The target was the plasmid stabilization protein.

Target sequence: MSRTVSFHEDAEDELNDAADFYDLESPGLGMSFLDDIQKAIEDIVLFPEAGPLTKGRVRRRVLRKFPYTVIYSLRETEIRILAVAHQKRRPFYWHERQ

Starting binder: MRKYRIFIFIFPLGDGKDKFSLIVHISPREGKDGVPFESRSIVLHDIDRETVREELQKLAEEFKDYPEVQEAVKKALEKLEKL

Computed backbone of the complex, before any changes:
Amino acid sequence: MSRTVSFHEDAEDELNDAADFYDLESPGLGMSFLDDIQKAIEDIVLFPEAGPLTKGRVRRRVLRKFPYTVIYSLRETEIRILAVAHQKRRPFYWHERQ
Amino acid sequence: MRKYRIFIFIFPLGDGKDKFSLIVHISPREGKDGVPFESRSIVLHDIDRETVREELQKLAEEFKDYPEVQEAVKKALEKLEKL
């Protein structure tokens, strides 16, 4: 069964903001962050049920190199990225996202 | 010079039919130096390899003056050939 991938608008903003933050810290670091995000999403596509459930049908995938977690909803035909959450953010701040 | 931030994700559907999802997000970054603030997203599902290639090539032509987009498209095309 194949699934599509989509991003909540706020998750896109979080992705952009994090990449910008890392570029300010060091040139090229934003690109490294985006590479780590891409690998995390590829792993989610390959093994969508491997991510631990966090609340309801929402799952998480912790990044390998950066203190961020990809929050996603696994649906029958869709993987929806709800958040790109810094680990220090308030838990479940994304809970109203669909 | 970096004027845009671009994400290109290509996901094989894994059904043996050589089908993909393509997700592209482009936003102006770091200057807003007369470039409109609008972000642009392309989300295409269940498309074949040739369509992915065509969309990426269109993107490169539309943003031909932007090295960051050119490099991202080049990297994405190389990845597509390995999938």

All structures and outcomes described here were computed, and no affinity was measured.

The first candidate paired p.Gly14Pro, in a binder loop, with p.His25Asn, on the second strand. Gly14 had no lasting contact with the target, while His25 lay against target Glu12. The calculation strongly favored the pair, and this became the parent sequence. Asn25 hydrogen-bonded to target Asn16, and Pro14 grazed target Val45 and Leu46. Binder Phe9 also gained packing on Leu15 and Ile37, and binder Ser41 a hydrogen bond to Glu12. A stiffer loop or a better polar match could have been responsible.

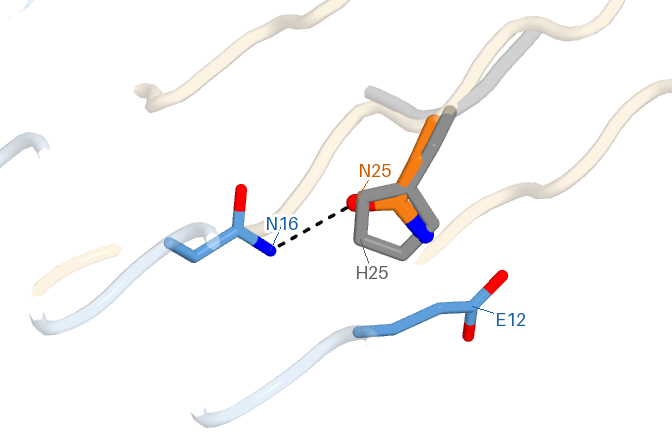
The edit p.His25Asn beside target Glu12 and Asn16, with the old side chain gray, the new one orange and target residues blue. These views use one predicted model apiece and draw its polar contacts as dashes; the text goes by what most predictions agree on, which may be fewer bonds.

Next came p.Phe9His, on the first strand. Binder Phe9 sat among target Phe7, Leu15, Leu34, Ile37, Gln38 and Ile41. This edit was predicted to diminish binding severely. The model could no longer place the binder with confidence. Histidine keeps a ring, but its polar nitrogens were probably a poor match for such greasy surroundings.

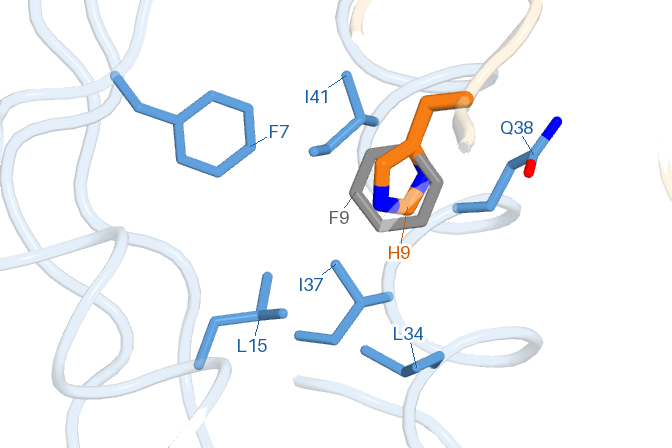
The edit p.Phe9His, overlaid on the parent's pose, among target Phe7, Leu15, Leu34, Ile37, Gln38 and Ile41.

The edit p.Arg29Ala shortened a loop residue that rested on target Asn16 and formed salt bridges with Asp17 and Asp20. It was heavily disfavored by the calculation. Ala29 only brushed Asp20, and although binder Ser27 picked up a hydrogen bond to Asn16, that apparently could not replace a long, positive side chain reaching the acidic face of this helix.

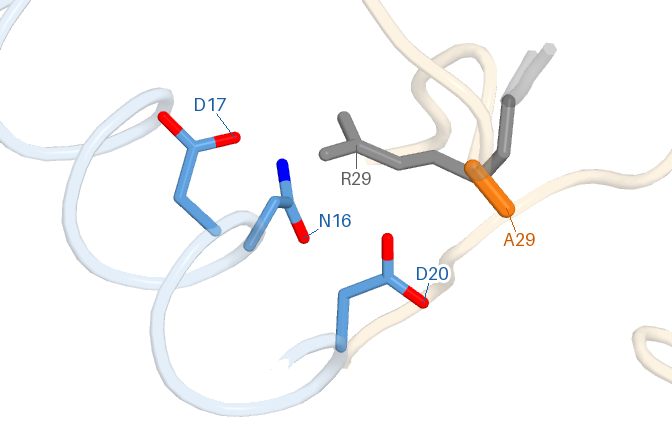
The edit p.Arg29Ala near target Asn16, Asp17 and Asp20.

On the first strand, p.Arg5Val replaced an arginine that packed against target Asn16, Ala19 and Asp20, hydrogen-bonded to the Ala19 backbone, and paired with Asp20 and Asp23. The prediction was a large drop in binding. Val5 kept only the packing on Asn16, and binder Arg29 lost its bridge to Asp17, though binder Arg2 gained one to Asp23. Valine likely failed because it offered the acidic patch no polar partner.

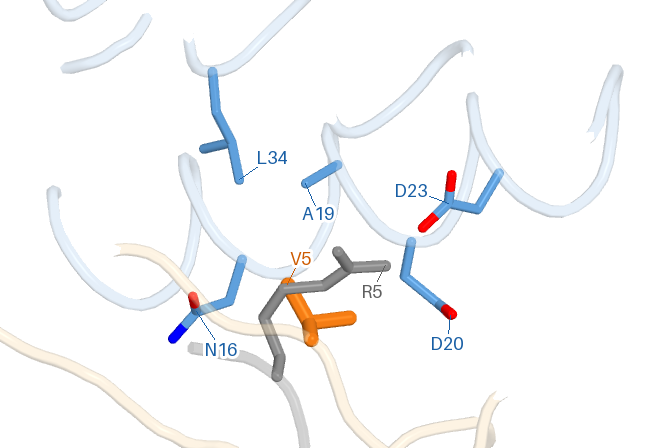
The edit p.Arg5Val with target Asn16, Ala19, Asp20, Asp23 and Leu34.

The same arginine, with the same contacts around target Asp20, was then changed by p.Arg5His. Predicted binding was essentially unchanged, and the parent stayed. His5 hydrogen-bonded to target Asn16 and Asp20, while binder Arg2 again took up Asp23. Set beside valine, this suggested that position 5 needed hydrogen bonding more than a full positive charge.

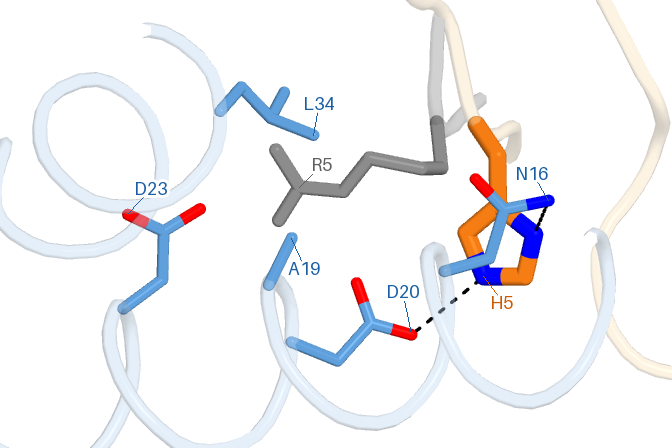
The edit p.Arg5His with target Asn16, Ala19, Asp20, Asp23 and Leu34.

Another candidate combined p.Phe11Tyr with p.Arg29Gln. Phe11, on the first strand, covered target Val5, Gln38, Ile41, Glu42 and Val45, and Arg29 bridged to Asp17 and Asp20. The calculation came down hard against it, and no reliable pose emerged. Adding a hydroxyl to a largely nonpolar contact could have hurt, as could removing the charge that faced the aspartates.

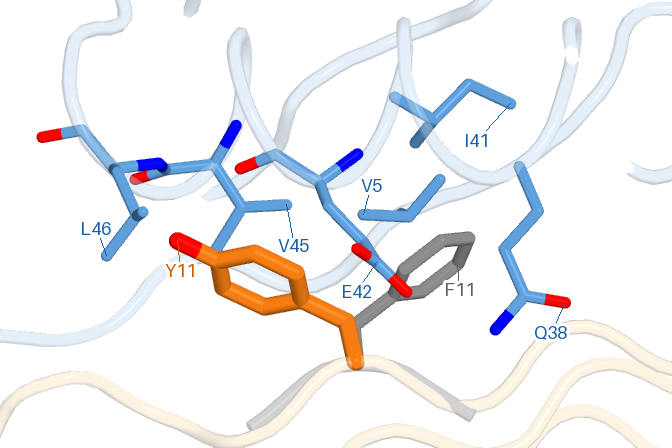
The edit p.Phe11Tyr, overlaid on the parent's pose, with target Val5, Gln38, Ile41, Glu42, Val45 and Leu46.

Then p.Ile10Arg, p.Phe11Thr, p.Leu13Phe and p.Ser27Asn arrived together. The backbone of Ile10 hydrogen-bonded to target Gln38, Phe11 covered the patch around Ile41, loop residue Leu13 packed on Ser2, and Ser27 grazed Asn16. The set was predicted to diminish binding greatly. The binder's placement became uncertain. Trading a large hydrophobe for a small, polar threonine was a plausible cause, but no edit was isolated.

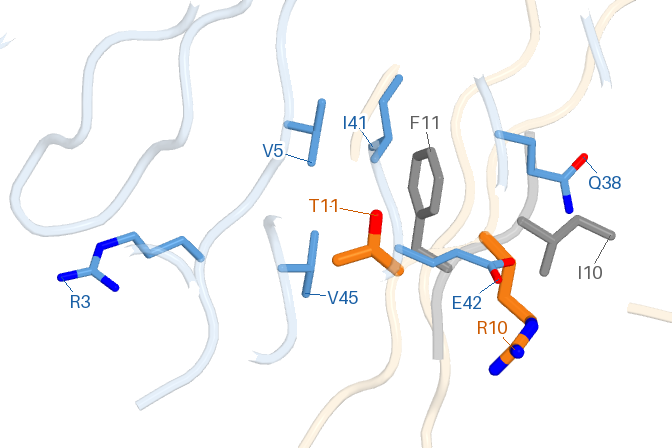
The edits p.Phe11Thr and p.Ile10Arg with target Arg3, Val5, Gln38, Ile41, Glu42 and Val45.

In the binder's second helix, p.Lys75Arg altered a lysine that made only glancing contact with target Met31. It was predicted to boost binding and was carried forward. Arg75 packed on Met31 and formed a salt bridge with target Asp35, although binder Lys79 let go of Gln38 and Glu42. Arginine's longer reach and broad, flat tip probably let it engage both neighbors.

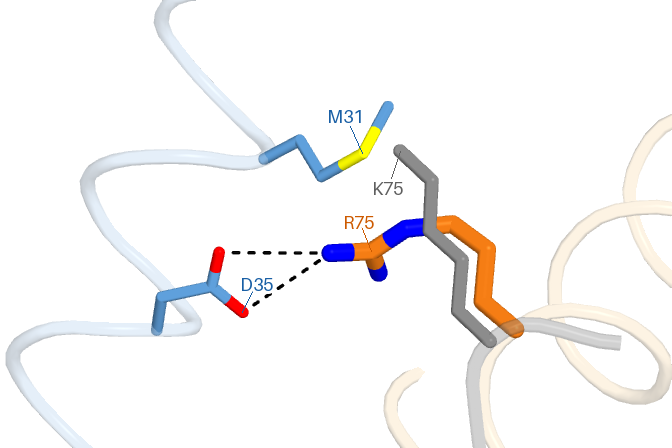
The edit p.Lys75Arg beside target Met31 and Asp35.

With p.Asn25Arg, the residue in question was the asparagine that hydrogen-bonded to target Glu12 and Asn16. The calculation showed no real preference, so Asn25 remained. Arg25 made a salt bridge with Glu12 but dropped the bond to Asn16, and binder Phe7 and Phe9 shed some packing. Gains and losses seemed to cancel.

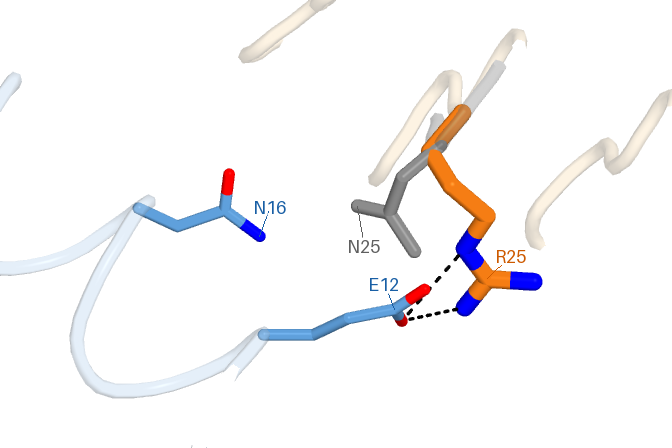
The edit p.Asn25Arg beside target Glu12 and Asn16.

The edit p.Arg5His returned, now in the parent carrying Arg75, where Arg5 still packed along target Asn16, Ala19 and Asp20 and bridged to Asp20 and Asp23. Once more, predicted binding hardly moved, and the edit was left behind. His5 rested on Asn16 and hydrogen-bonded to Asp20, supporting the idea that a polar partner for Asp20 sufficed.

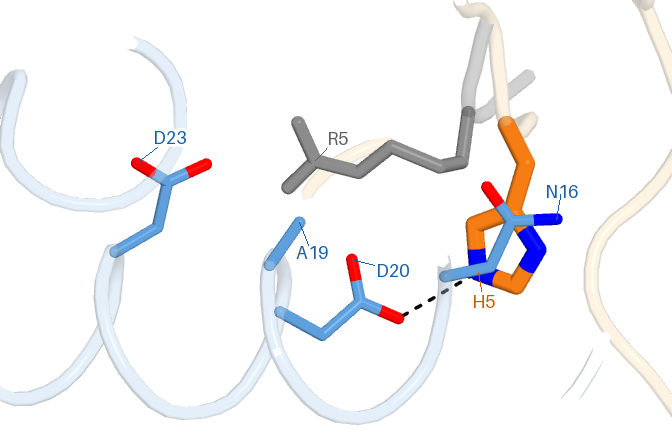
The edit p.Arg5His with target Asn16, Ala19, Asp20 and Asp23.

On the third strand, p.Val43Thr changed a residue that just brushed target Val5. The calculation favored it, and it joined the parent sequence. Thr43 touched Val5 just as lightly, while binder Arg5 gained a bridge to Asp17 and lost the one to Asp23, along with some packing. These contacts did not explain the gain.

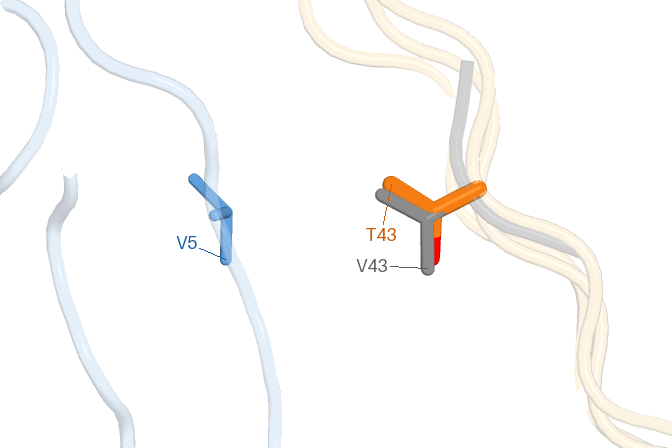
The edit p.Val43Thr beside target Val5.

The following candidate carried p.Phe7Ile, p.Leu13Glu and p.Asn25Thr. Binder Phe7, on the first strand, packed on target Glu12, Leu15, Asn16 and Leu34; Leu13 skimmed Ser2; and Asn25 hydrogen-bonded to Glu12 and Asn16. A steep loss of binding was predicted. Ile7 retained only Leu15 and Leu34, Thr25 lost its hydrogen bonds, and Glu13 still skimmed Ser2. Loosening the hold on the Glu12–Asn16 stretch from both positions was the likeliest explanation.

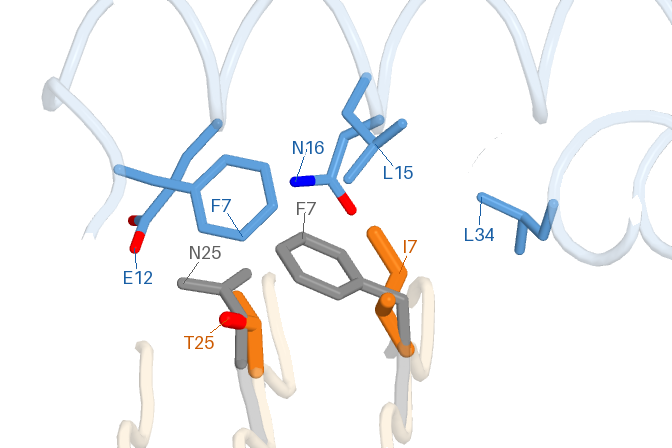
The edits p.Phe7Ile and p.Asn25Thr with target Phe7, Glu12, Leu15, Asn16 and Leu34.

Next were p.Ile10Leu, p.Leu13Met, p.Ile23Val and p.His45Glu. Ile10 made its backbone bond to target Gln38, and Leu13 lay lightly on Ser2. Ile23, on the second strand, packed on target Val5 and Phe7, while His45, on the third, contacted Ser2 and Thr4. This combination was disfavored by the calculation. Leu10 kept the backbone bond and Met13 packed on Ser2, but Val23 no longer reached target Val5. Glu45 hydrogen-bonded to Thr4 yet sat near target Glu78. Lost packing or charge repulsion may have tipped the balance.

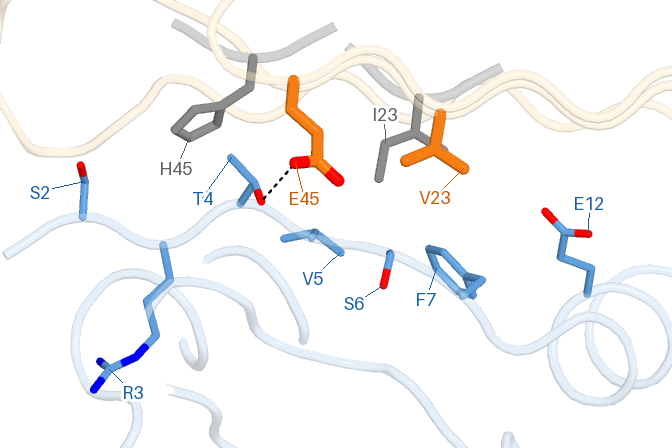
The edits p.His45Glu and p.Ile23Val with target Ser2, Arg3, Thr4, Val5, Ser6, Phe7 and Glu12.

A further candidate joined p.Phe11His to p.Leu13Ile. Phe11 lay on target Val5, Gln38, Ile41 and Glu42, whereas Leu13 hardly met Ser2. Binding was predicted to diminish sharply, and the model found no convincing arrangement of the complex. The polar ring at position 11 was the stronger suspect, since the other edit was mild and peripheral.

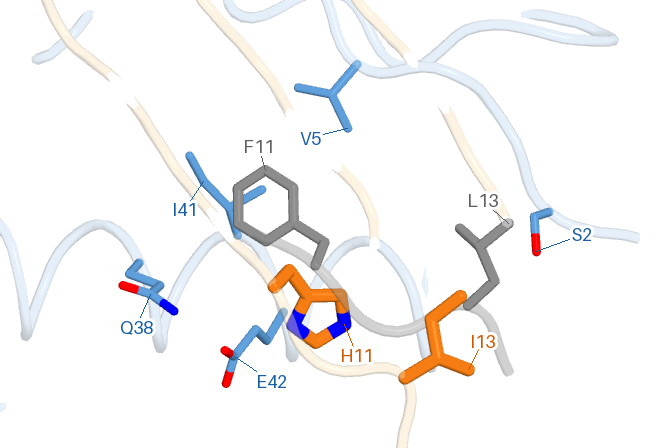
The edits p.Phe11His and p.Leu13Ile with target Ser2, Val5, Gln38, Ile41 and Glu42.

Then came p.Arg2Lys, p.Phe11Ile, p.Leu13Tyr and p.His45Asn. Arg2, in a loop, had no persistent target contact. Phe11 and Leu13 sat as just described, and His45 hydrogen-bonded to target Ser2 and packed on Ser2 and Thr4. Together they were predicted to boost binding, and all entered the parent sequence. Ile11 packed on target Gln38, Ile41, Glu42 and Val45, and Tyr13 on Ser2. Asn45 hydrogen-bonded to the backbone of target Val5, while Lys2 stayed clear. The credit could not be divided, but position 11 evidently did not need an aromatic ring.

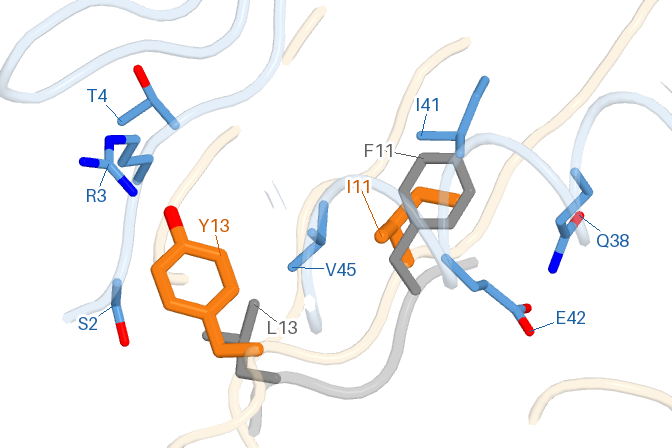
The edits p.Phe11Ile and p.Leu13Tyr with target Ser2, Arg3, Thr4, Gln38, Ile41, Glu42 and Val45.

Another set comprised p.Ser21Ala, p.Lys32Asp and p.Glu38Arg. Ser21, on the second strand, grazed target Val5, and the other two were loop residues without stable target contacts. The calculation preferred this candidate, which became the parent. Ala21 packed on Val5 and binder Thr43 settled against target Ser6, while Asp32 and Arg38 remained uninvolved. A methyl group plausibly suited valine better than a hydroxyl did, though indirect effects of the charge swaps could not be excluded.

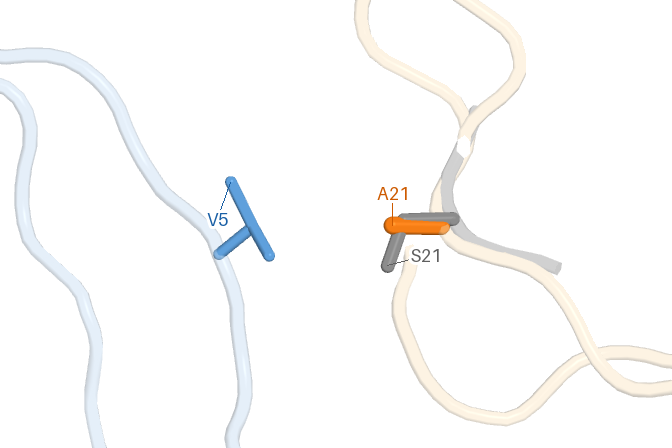
The edit p.Ser21Ala beside target Val5.

The edit p.Ile10Val trimmed the residue whose backbone hydrogen-bonded to target Gln38. It made no appreciable difference to predicted binding and was not kept. Val10 preserved the bond, as expected of an interaction made through the main chain.

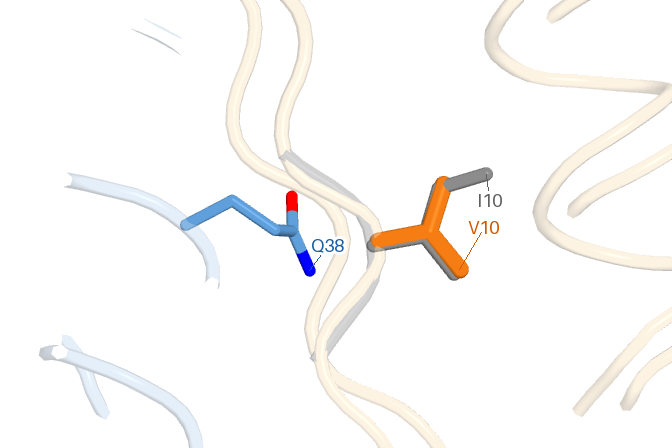
The edit p.Ile10Val beside target Gln38.

The edits p.Phe9Met, p.Ile11Met and p.Thr43Asp were tried together. Phe9 occupied the hydrophobic site around target Leu15, Leu34 and Ile37; Ile11 lay on Ile41, Glu42 and Val45; and Thr43 rested on Ser6. The candidate was strongly disfavored and yielded no dependable pose. Flexible methionines may have filled these sites less well than the stiffer originals, or the added negative charge may have been at fault.

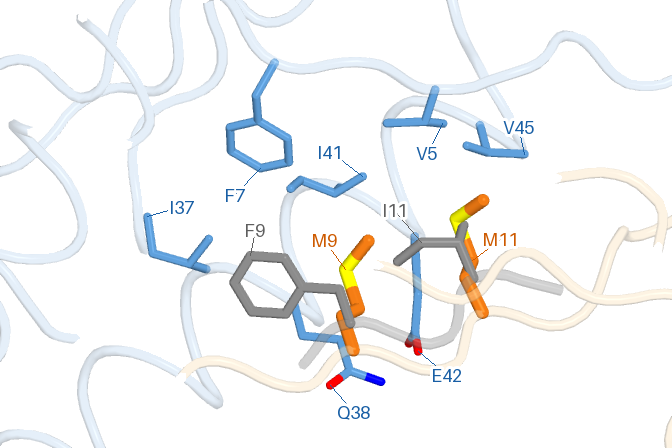
The edits p.Phe9Met and p.Ile11Met with target Val5, Phe7, Ile37, Gln38, Ile41, Glu42 and Val45.

The best design overall was therefore the parent established by p.Ser21Ala, p.Lys32Asp and p.Glu38Arg. It also carried p.Arg2Lys, p.Phe11Ile, p.Leu13Tyr, p.Gly14Pro, p.His25Asn, p.Val43Thr, p.His45Asn and p.Lys75Arg. Its interface was modelled with confidence, and the calculation favored it over the start by a wide margin.

Final binder: MKKYRIFIFIIPYPDGKDKFALIVNISPREGDDGVPFRSRSITLNDIDRETVREELQKLAEEFKDYPEVQEAVKRALEKLEKL

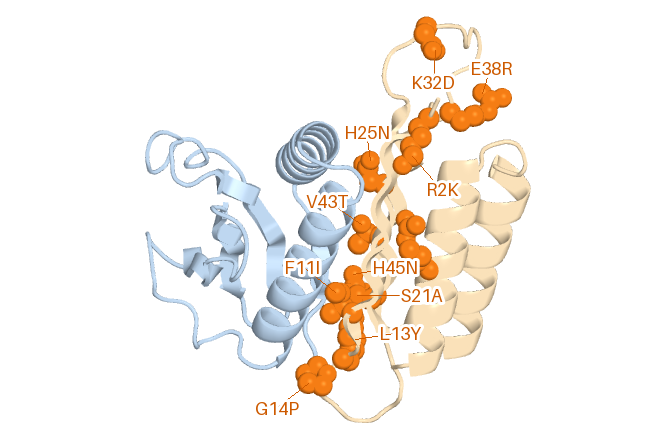
The whole final complex, with the target pale blue, the binder pale orange and side chains that differ from the start as orange spheres.

What the predictions favored against this target was a hydrophobic center with well-matched polar edges. The binder's first strand carried that center, with phenylalanine at positions 7 and 9 against target Leu15, Leu34 and their neighbors, and isoleucine or phenylalanine at 11 against Ile41 and Val45. Binder Ala21 and Ile23 added nonpolar packing on the target strand at Val5 and Phe7.

At the edges, the predictions favored arginine at binder position 29 and arginine or histidine at 5, facing target Asp20. They accepted asparagine or arginine at 25 beside Glu12, and preferred arginine to lysine at 75 beside Met31. Threonine at 43 was favored for unclear reasons, while Pro14, Tyr13 and Asn45 helped only as members of groups.

The clearest things to avoid, by these calculations, were a polar ring at binder position 9 and short nonpolar side chains at 5 or 29. Combined edits also cast suspicion on polar residues at 11, methionines at 9 and 11, smaller residues at 7 and 23, and acidic residues at 43 and 45.